The surface this binder covers, on an endosialidase from Cellulosilyticum, is mostly a face of beta strands with a few adjoining loops. It mixes exposed hydrophobic side chains with lysines, glutamates and small polar residues.

The target sequence is: MAVVNEIIRVEENGALSFGNYELQEKTKVVDFEVEGRFYKAKTFYEVTKLKRDGALVYESLPGTAVHQFKVTDNGVSFEVEGNGSSQITMELEPATDYKLIISDVTVGNIRSTVSGKLSFSVDCAKEAQTVEIKKVK

The starting binder, an 87-residue miniprotein, is: NEKEKKKLIEEILEEVRKLLKRFGFSEKLIEALVDFMDRVSQKMSIEFLKVMLKAVKKLKNIKPKDGKYKLMDIFHTLTDKYLDDDD

Folding the sequences together gives this model.
Amino acid sequence: MAVVNEIIRVEENGALSFGNYELQEKTKVVDFEVEGRFYKAKTFYEVTKLKRDGALVYESLPGTAVHQFKVTDNGVSFEVEGNGSSQITMELEPATDYKLIISDVTVGNIRSTVSGKLSFSVDCAKEAQTVEIKKVK
Amino acid sequence: NEKEKKKLIEEILEEVRKLLKRFGFSEKLIEALVDFMDRVSQKMSIEFLKVMLKAVKKLKNIKPKDGKYKLMDIFHTLTDKYLDDDD
């Protein structure tokens, strides 16, 4: 995997890739349109942040690069890389139970807040990690 | 003044470090988050820092699970202000 030099792009399958944690200064792309939705991506070594139509989609502290970010009816999946551990915060469905799976290991069930926030850490020091967040039915 | 701002920032960082430890963050992640808070706080007004300190102190009495999310909300507010250059 590599950082996203374009800051944000749409993959052939429609998934999003974004983030460049190797940047020393903040860089952004605004008004990036995908299927009628407008994304703003801001990234560098300290932070990677993605908003859609003004609402939070993904934030990491420190910065990360994210590949194949997919949103389905059942949840979210993506690949993430960075220099070490990052705290990731996302906004999903409010007050909803999700199963968190990191690199094929079920970490546990977590419940989003009333505003839809989920937050967890991922350790990318050795290699990129896959993340799956699946709604618990 | 500069002395007041320096004191406010030092107090904020101390409280945030205590919270992050209590909430179970790893040592390396704590250092990264505190360093970020330090750099961003240097760019903020004394009025904003006073509001931020008050918000951070309220988290002392909140259960770790809920407090973690409220602390991350503070960080999200900071990233919005720090990264906001679309004026």
């Amino acid at each position: 995997m590599a950082v996203v030099n374009e800051i944000i792009r749409v993959e052939e399958n429609g998934a999003l890739s974004f983030g460049n944690y190797e940047l020393q200064e903040k860089t952004k792309v605004v008004d990036f349109e995908v299927e009628g939705r407008f994304y703003k991506a801001k990234t560098f070594y300290e932070v990677t942040k993605l908003k859609r139509d003004g609402a939070l989609v993904y934030e990491s502290l420190p910065g990360t690069a994210v590949h194949q970010f997919k949103v389905t009816d059942n949840g979210v999946s993506f690949e993430v890389e960075g220099n070490g551990s990052s705290q990731i915060t996302m906004e999903l469905e409010p007050a909803t139970d999700y199963k968190l799976i990191i690199s094929d290991v079920t970490v546990g069930n977590i419940r989003s807040t009333v505003s839809g926030k989920l937050s967890f850490s991922v350790d990318c020091a050795k290699e990129a990690q896959t993340v799956e967040i699946k709604k618990v039915k | 003044n500069e002395k007041e701002k320096k004191k406010l920032i030092e107090e904020i960082l101390e409280e945030v470090r205590k919270l992050l430890k209590r909430f179970g963050f790893s040592e390396k992640l704590i250092e990264a988050l505190v360093d970020f808070m330090d750099r961003v706080s240097q760019k903020m007004s004394i009025e904003f820092l006073k509001v931020m300190l008050k918000a951070v102190k309220k988290l002392k009495n909140i259960k770790p699970k809920d407090g973690k999310y409220k602390l991350m909300d503070i960080f999200h507010t900071l990233t919005d202000k720090y990264l906001d250059d679309d004026d």

The binder meets this surface mainly through its second and fourth helices. Every structure and binding change we discuss is a computer's prediction, and none has been measured. We compare each mutant with the best design so far, the incumbent, and all changes are in the binder.

## Mutant 1: T79Q and Y82R

With T79Q and Y82R, the binder is predicted to associate less readily than the starting design. Both sit in helix 4. Glutamine 79 gives up threonine's hydrogen bonds to target K49 and E59, while arginine 82 trades contact with target F44 for a salt bridge to E46. Helix 2 also loses touch with target L61. The new charge pair apparently cannot cover these losses.

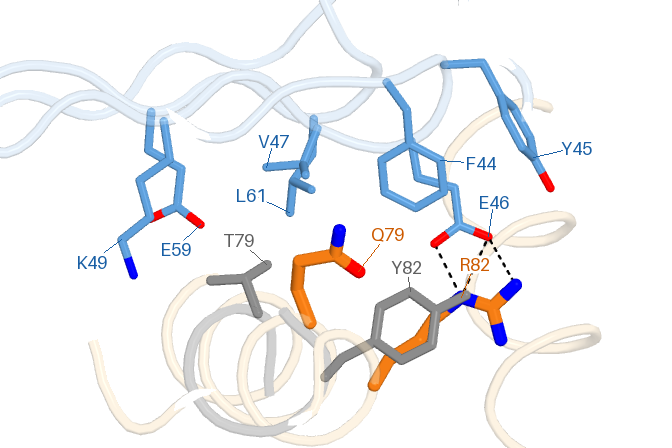
T79Q and Y82R near target F44, E46, K49 and E59, with old side chains gray, new ones orange and target residues blue. Only one of the repeated predictions is pictured each time, with dashes for its possible hydrogen bonds; the text goes by what most predictions agree on, which may be fewer bonds.

## Mutant 2: Y82L and L83W

Y82L with L83W produces tighter predicted binding. Leucine 82 keeps the tyrosine's contacts with target K26 and F44. Tryptophan 83 loses a backbone hydrogen bond to target K42, but still covers K26, K42, F44 and V47 and now reaches K28 and T43. A broad ring lying against lysine stems is a plausible source of the gain, though the changes arrive together. Both go into the new incumbent.

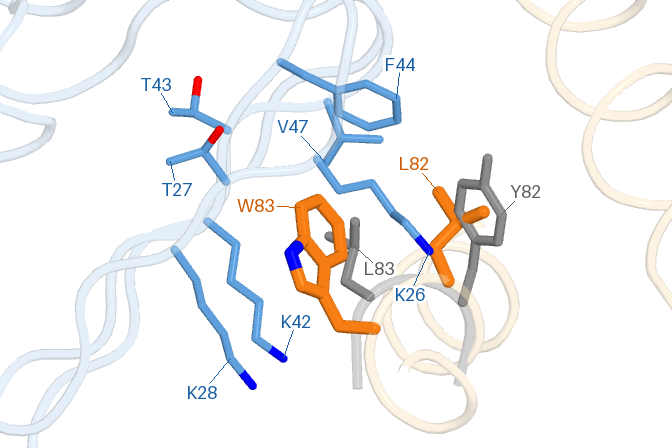
Y82L and L83W beside target K26, K28, K42, F44 and V47.

## Mutant 3: F25T

For F25T, predicted affinity is lower. The phenylalanine, in the loop before helix 2, rests against target Q87, and threonine finds no lasting partner, probably because it is too short. Binder W83 also loses some of its reach.

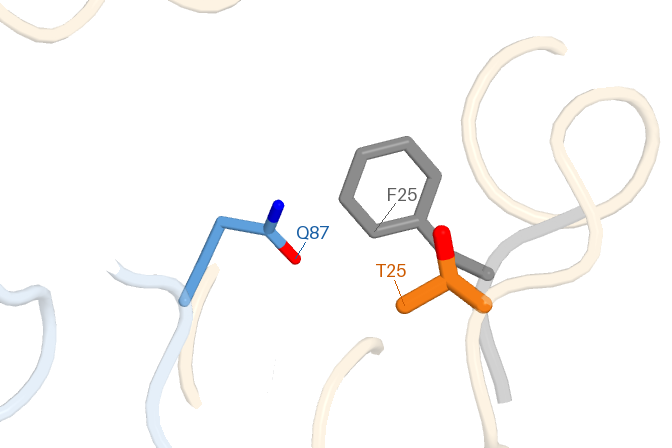
F25T beside target Q87.

## Mutant 4: F36V

Versus the incumbent, F36V is expected to bind better. This helix 2 phenylalanine lies across target E46, V47 and L61, whereas valine meets only P62. But binder L33 now reaches target Q87, binder V40 reaches E46, and binder H76 adds a hydrogen bond to K49. Some contacts go, including binder T79's with target L61, yet the smaller side chain may let the helices settle more comfortably. We carry F36V forward.

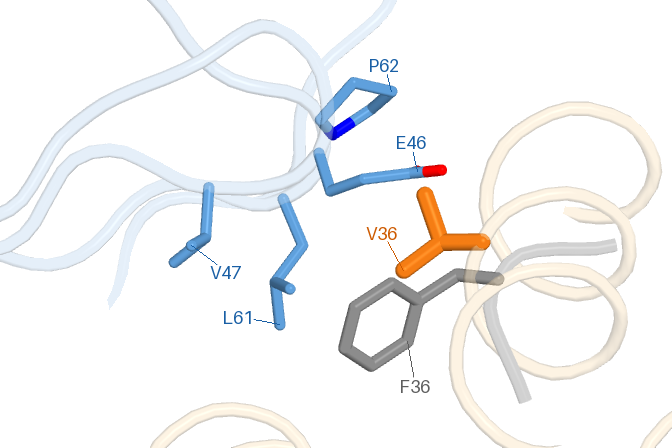
F36V among target E46, V47, L61 and P62.

## Mutant 5: A32P and D87E

If I had to sum up the prediction for A32P with D87E in a word, it would be neutral. Proline in helix 2 only grazes target P62, which alanine sits against. At the binder's tail, glutamate preserves the salt bridge to target K40, as we might expect of another acid. The incumbent stays.

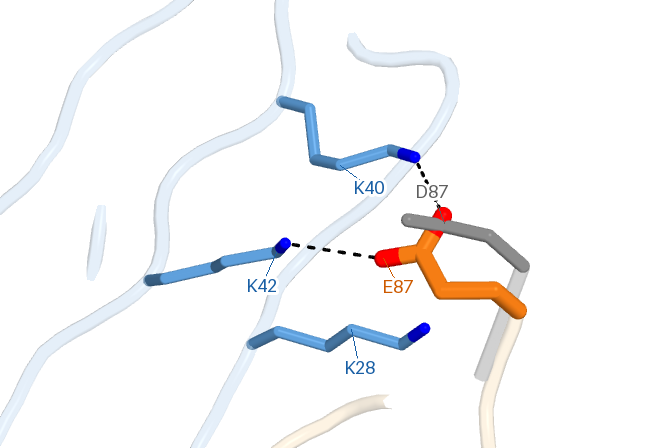
D87E near target K28, K40 and K42.

## Mutant 6: R39A and H76V

With R39A and H76V, the modelled interaction is weakened. Alanine in helix 2 gives up arginine's salt bridge to target E46 and its contact with Y45. Valine in helix 4 keeps a backbone hydrogen bond to target K49 but cannot make histidine's side-chain bonds to K49 and E59. Either loss could be responsible.

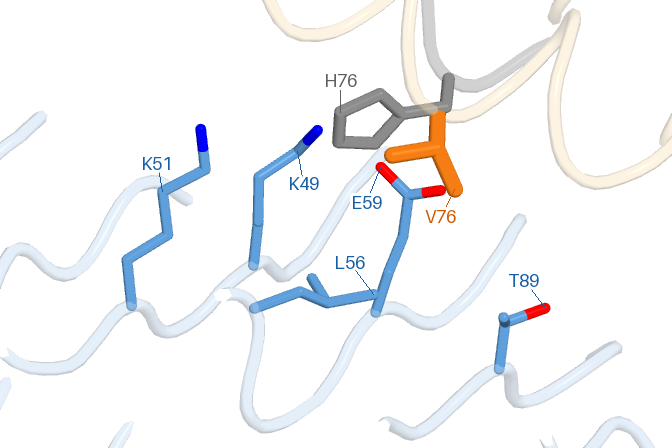
H76V near target K49, E59 and T89.

## Mutant 7: L29I and T77K

The mutant carrying L29I and T77K is predicted to associate more readily. Isoleucine in helix 2 keeps leucine's contacts with target S85, S86 and Q87 and adds S121, suggesting a closer fit to this shallow patch. Position 77, in helix 4, has no lasting target contact before or after, though we cannot exclude an indirect contribution. Both changes join the incumbent.

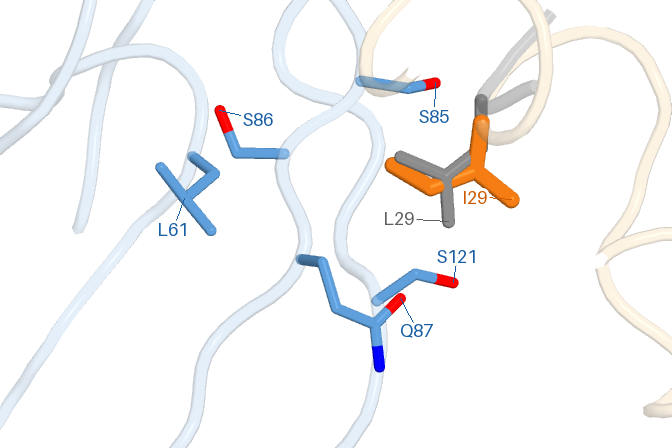
L29I against target S85, S86, Q87 and S121.

## Mutant 8: L33F and D86K

L33F with D86K produces far looser predicted binding, and the binder can no longer be placed reliably. In the incumbent, L33 in helix 2 nestles against target L61 and Q87, while D86 at the end of helix 4 brushes target K26 and K28. The ring may crowd its site, or the new lysine may repel the target's, but we have no dependable structure to tell us.

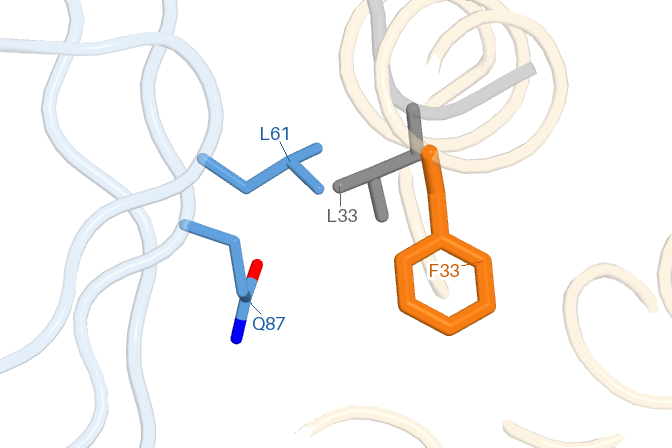
L33F near target L61 and Q87.

## Mutant 9: A32Y and D86Q

For A32Y with D86Q, predicted affinity is much lower. Tyrosine keeps alanine's contact with target P62, adds L61 and hydrogen-bonds to E46, while glutamine 86 finds no regular partner. However, binder L33 leaves target Q87, binder V36 leaves P62, and binder D80 comes close to the like-charged target E59. The large ring may be winning its own contacts by displacing its neighbours.

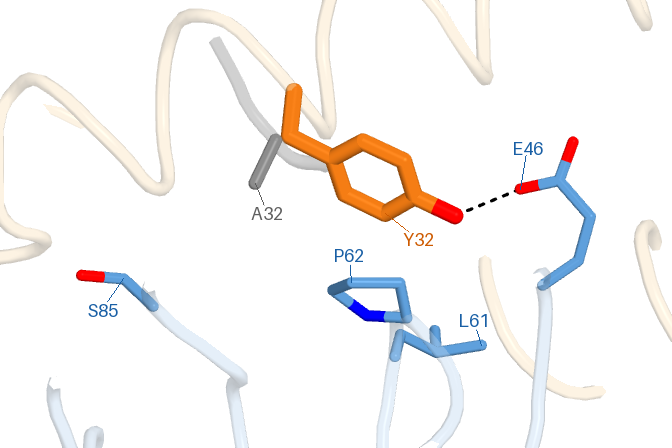
A32Y near target E46, L61 and P62.

## Mutant 10: F25I and D80S

F25I with D80S is expected to bind far worse, with no trustworthy arrangement for the complex. The pair removes the ring beside target Q87 and the helix 4 aspartate that forms salt bridges with target K42, K49 and K51. Losing that charge is a likely cause, though we have already seen that position 25 is sensitive.

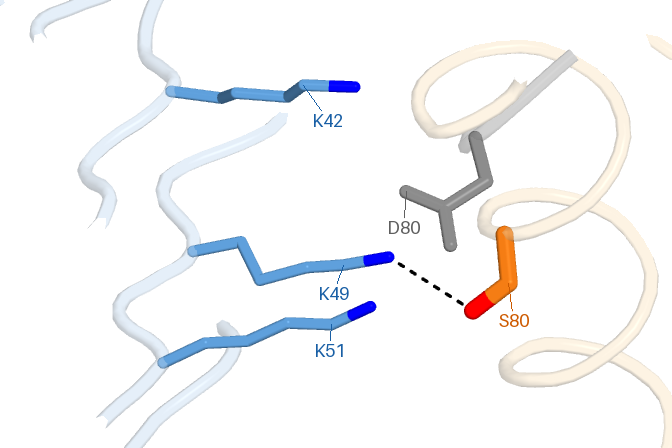
D80S near target K42, K49 and K51.

## Mutant 11: L33M

In a word, the prediction for L33M is worse. Methionine keeps the contact with target Q87 but loses L61. Since this change comes alone, it suggests that being hydrophobic is not enough here, and that leucine's branched shape matters.

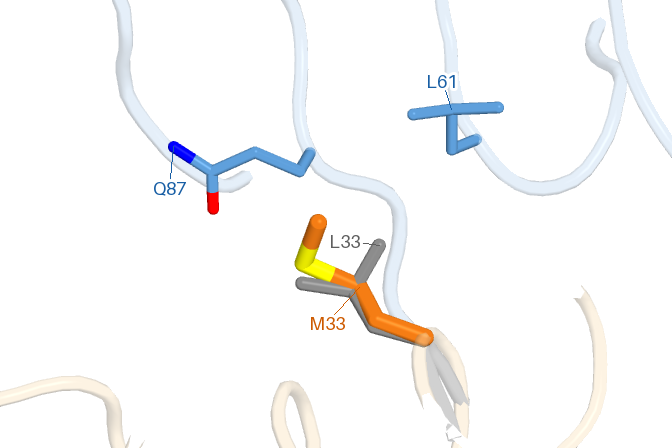
L33M beside target L61 and Q87.

## Mutant 12: I29Q and M72H

With I29Q and M72H, the computed interaction is weakened. Glutamine hydrogen-bonds to target S121 but abandons S85, S86 and Q87. Histidine 72, in helix 4, also leaves target Q87, touching T89 and hydrogen-bonding to E59. New polar contacts seem a poor exchange for covering Q87, and binder D80 loses its bridge to target K51 as well.

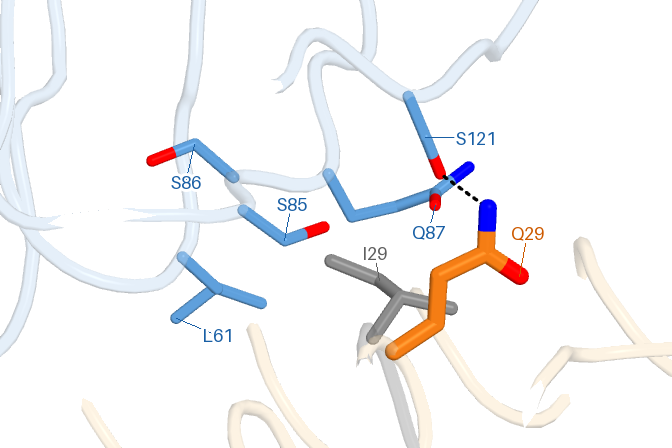
I29Q near target S85, S86, Q87 and S121.

## Mutant 13: I29T and D86E

The mutant with I29T and D86E is predicted to associate about as readily as the incumbent. Threonine covers less than isoleucine, but keeps target S121 and hydrogen-bonds to S85. The longer acid at 86 turns a glancing contact with target K28 into a salt bridge. These gains may offset bonds lost to target K49 and K51. We keep the incumbent.

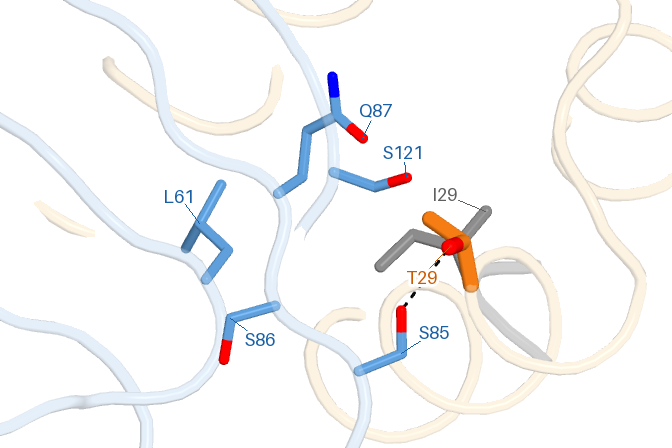
I29T near target S85, S86, Q87 and S121.

## Mutant 14: F25H and L33A

F25H with L33A produces much looser predicted binding, and the binder's placement becomes uncertain. Histidine is more polar than the phenylalanine beside target Q87, and alanine is probably too short to span target L61 and Q87 as leucine does. We cannot apportion the damage.

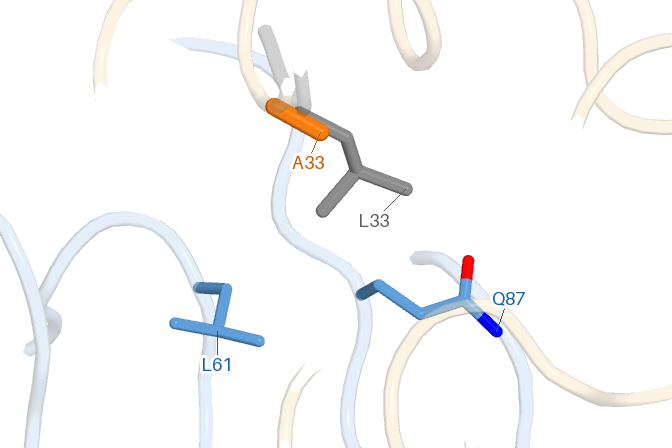
L33A near target L61 and Q87, with the mutant overlaid on the incumbent's pose.

## Mutant 15: H76R and W83L

For H76R with W83L, predicted affinity is lower. Arginine only skims target K49 and E59, where histidine makes hydrogen bonds. Leucine 83 picks up target K49 but lets go of K28 and F44, and binder D80 loses its bridges to target K42 and K51. This fits a useful role for the tryptophan, without isolating it.

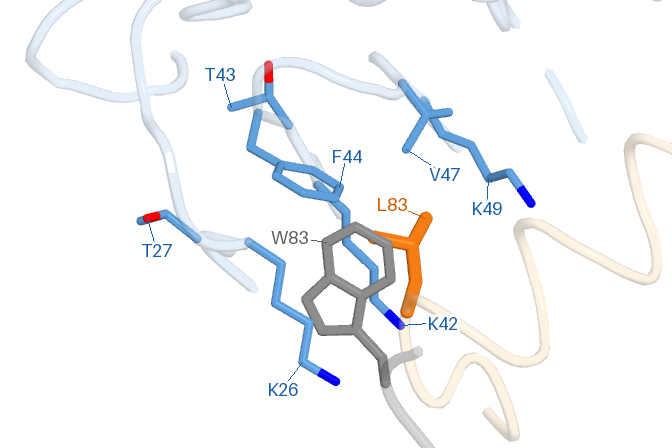
W83L among target K26, K42, F44, V47 and K49.

## Mutant 16: T79W

Versus the incumbent, T79W is expected to bind far worse. Threonine touches target V47 and hydrogen-bonds to K49. Tryptophan spreads over target F44, E46, V47 and L61, but that bond goes, along with binder H76's backbone bond to target K49 and binder D80's bridge to K42. The extra bulk appears to disrupt the polar network around it.

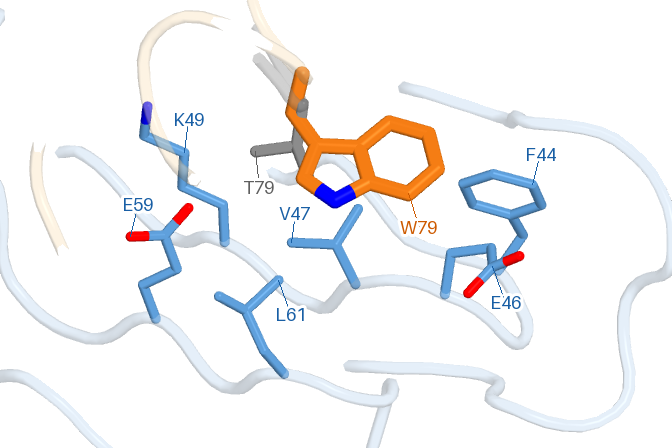
T79W among target F44, E46, V47, K49 and L61.

## Mutant 17: D80W

Summed up briefly, the prediction for D80W is much worse. Tryptophan touches the same target lysines as aspartate, K42, K49 and K51, but cannot form salt bridges. Neighbouring hydrogen bonds to target K49 disappear too. This cluster seems to need a compact negative charge.

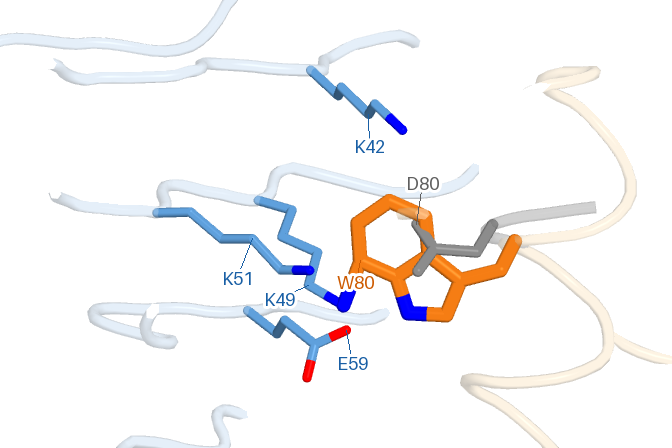
D80W against target K42, K49 and K51.

## Mutant 18: K68Q and H76Q

With K68Q and H76Q, the modelled interaction is roughly preserved. Glutamine 68, in helix 4, drops lysine's hydrogen bond to the backbone of target S119. Glutamine 76 still touches target E59 but lacks histidine's hydrogen bonds. A new salt bridge from binder D73 to target K117 may compensate, although the contacts do not fully explain the tie. The incumbent stands.

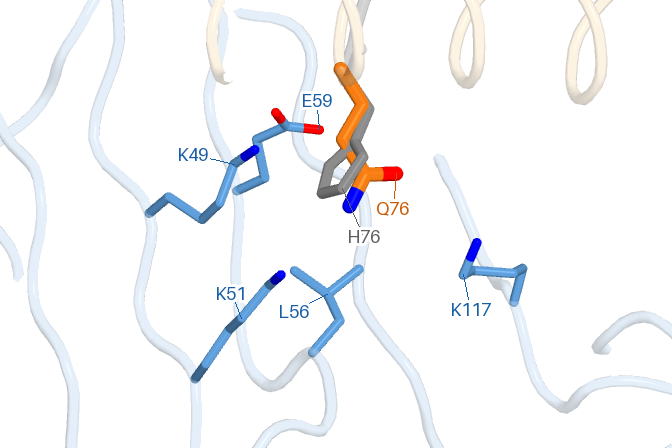
H76Q near target K49, E59 and K117.

## Mutant 19: L33K and K68R

The mutant with L33K and K68R is predicted to associate far less readily, and no reliable bound structure emerges. Arginine is a conservative replacement for the lysine beside target S119. Putting a charge where leucine meets target L61 and Q87 is the likelier culprit, since every mutant that replaces L33 has fared worse.

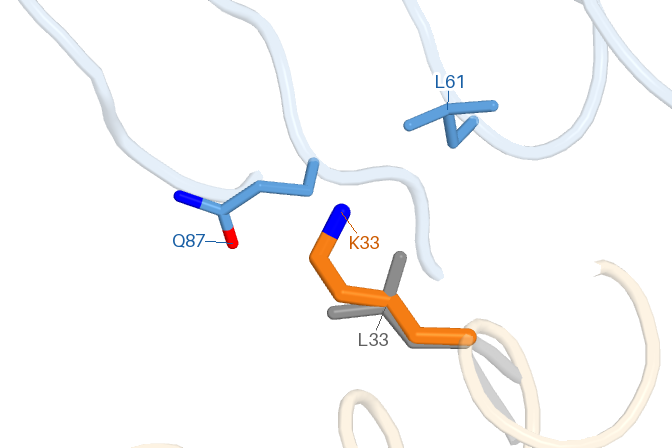
L33K near target L61 and Q87, with the mutant overlaid on the incumbent's pose.

## What this target wants

The best design overall is mutant 7, which carries L29I, F36V, T77K, Y82L and L83W and is predicted to bind far better than the start, with a confidently modelled interface.

Its sequence is: NEKEKKKLIEEILEEVRKLLKRFGFSEKIIEALVDVMDRVSQKMSIEFLKVMLKAVKKLKNIKPKDGKYKLMDIFHKLTDKLWDDDD

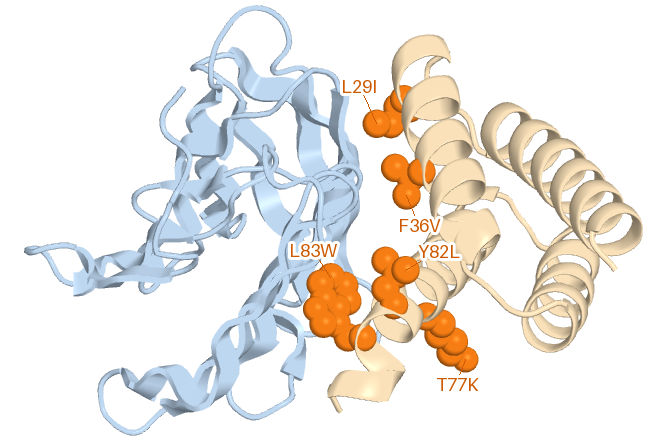
The final complex, with the target pale blue, the binder pale orange and the side chains that differ from the start as orange spheres.

Around target L61, P62 and Q87, the predictions favor well-fitted hydrophobic side chains on the binder: phenylalanine at 25, leucine at 33 and the modest valine at 36. Isoleucine suits 29, though threonine ties when paired with D86E.

At the target's lysines, they favor a small hydrogen-bonding threonine at binder position 79, aspartate at 80, and tryptophan at 83 alongside leucine at 82. Binder H76 bonds to target K49 and E59, although glutamine holds level when paired with K68Q. Binder R39 pairs with target E46, but is never tested alone, and binder Y69 and F75 make contacts that are never tested at all.

The predictions argue against replacing L33, shrinking F25, removing the charge at 80, and adding bulk at 79 or, probably, 32. A larger side chain can touch more of this target and still lower predicted affinity, so watch what happens to its neighbours.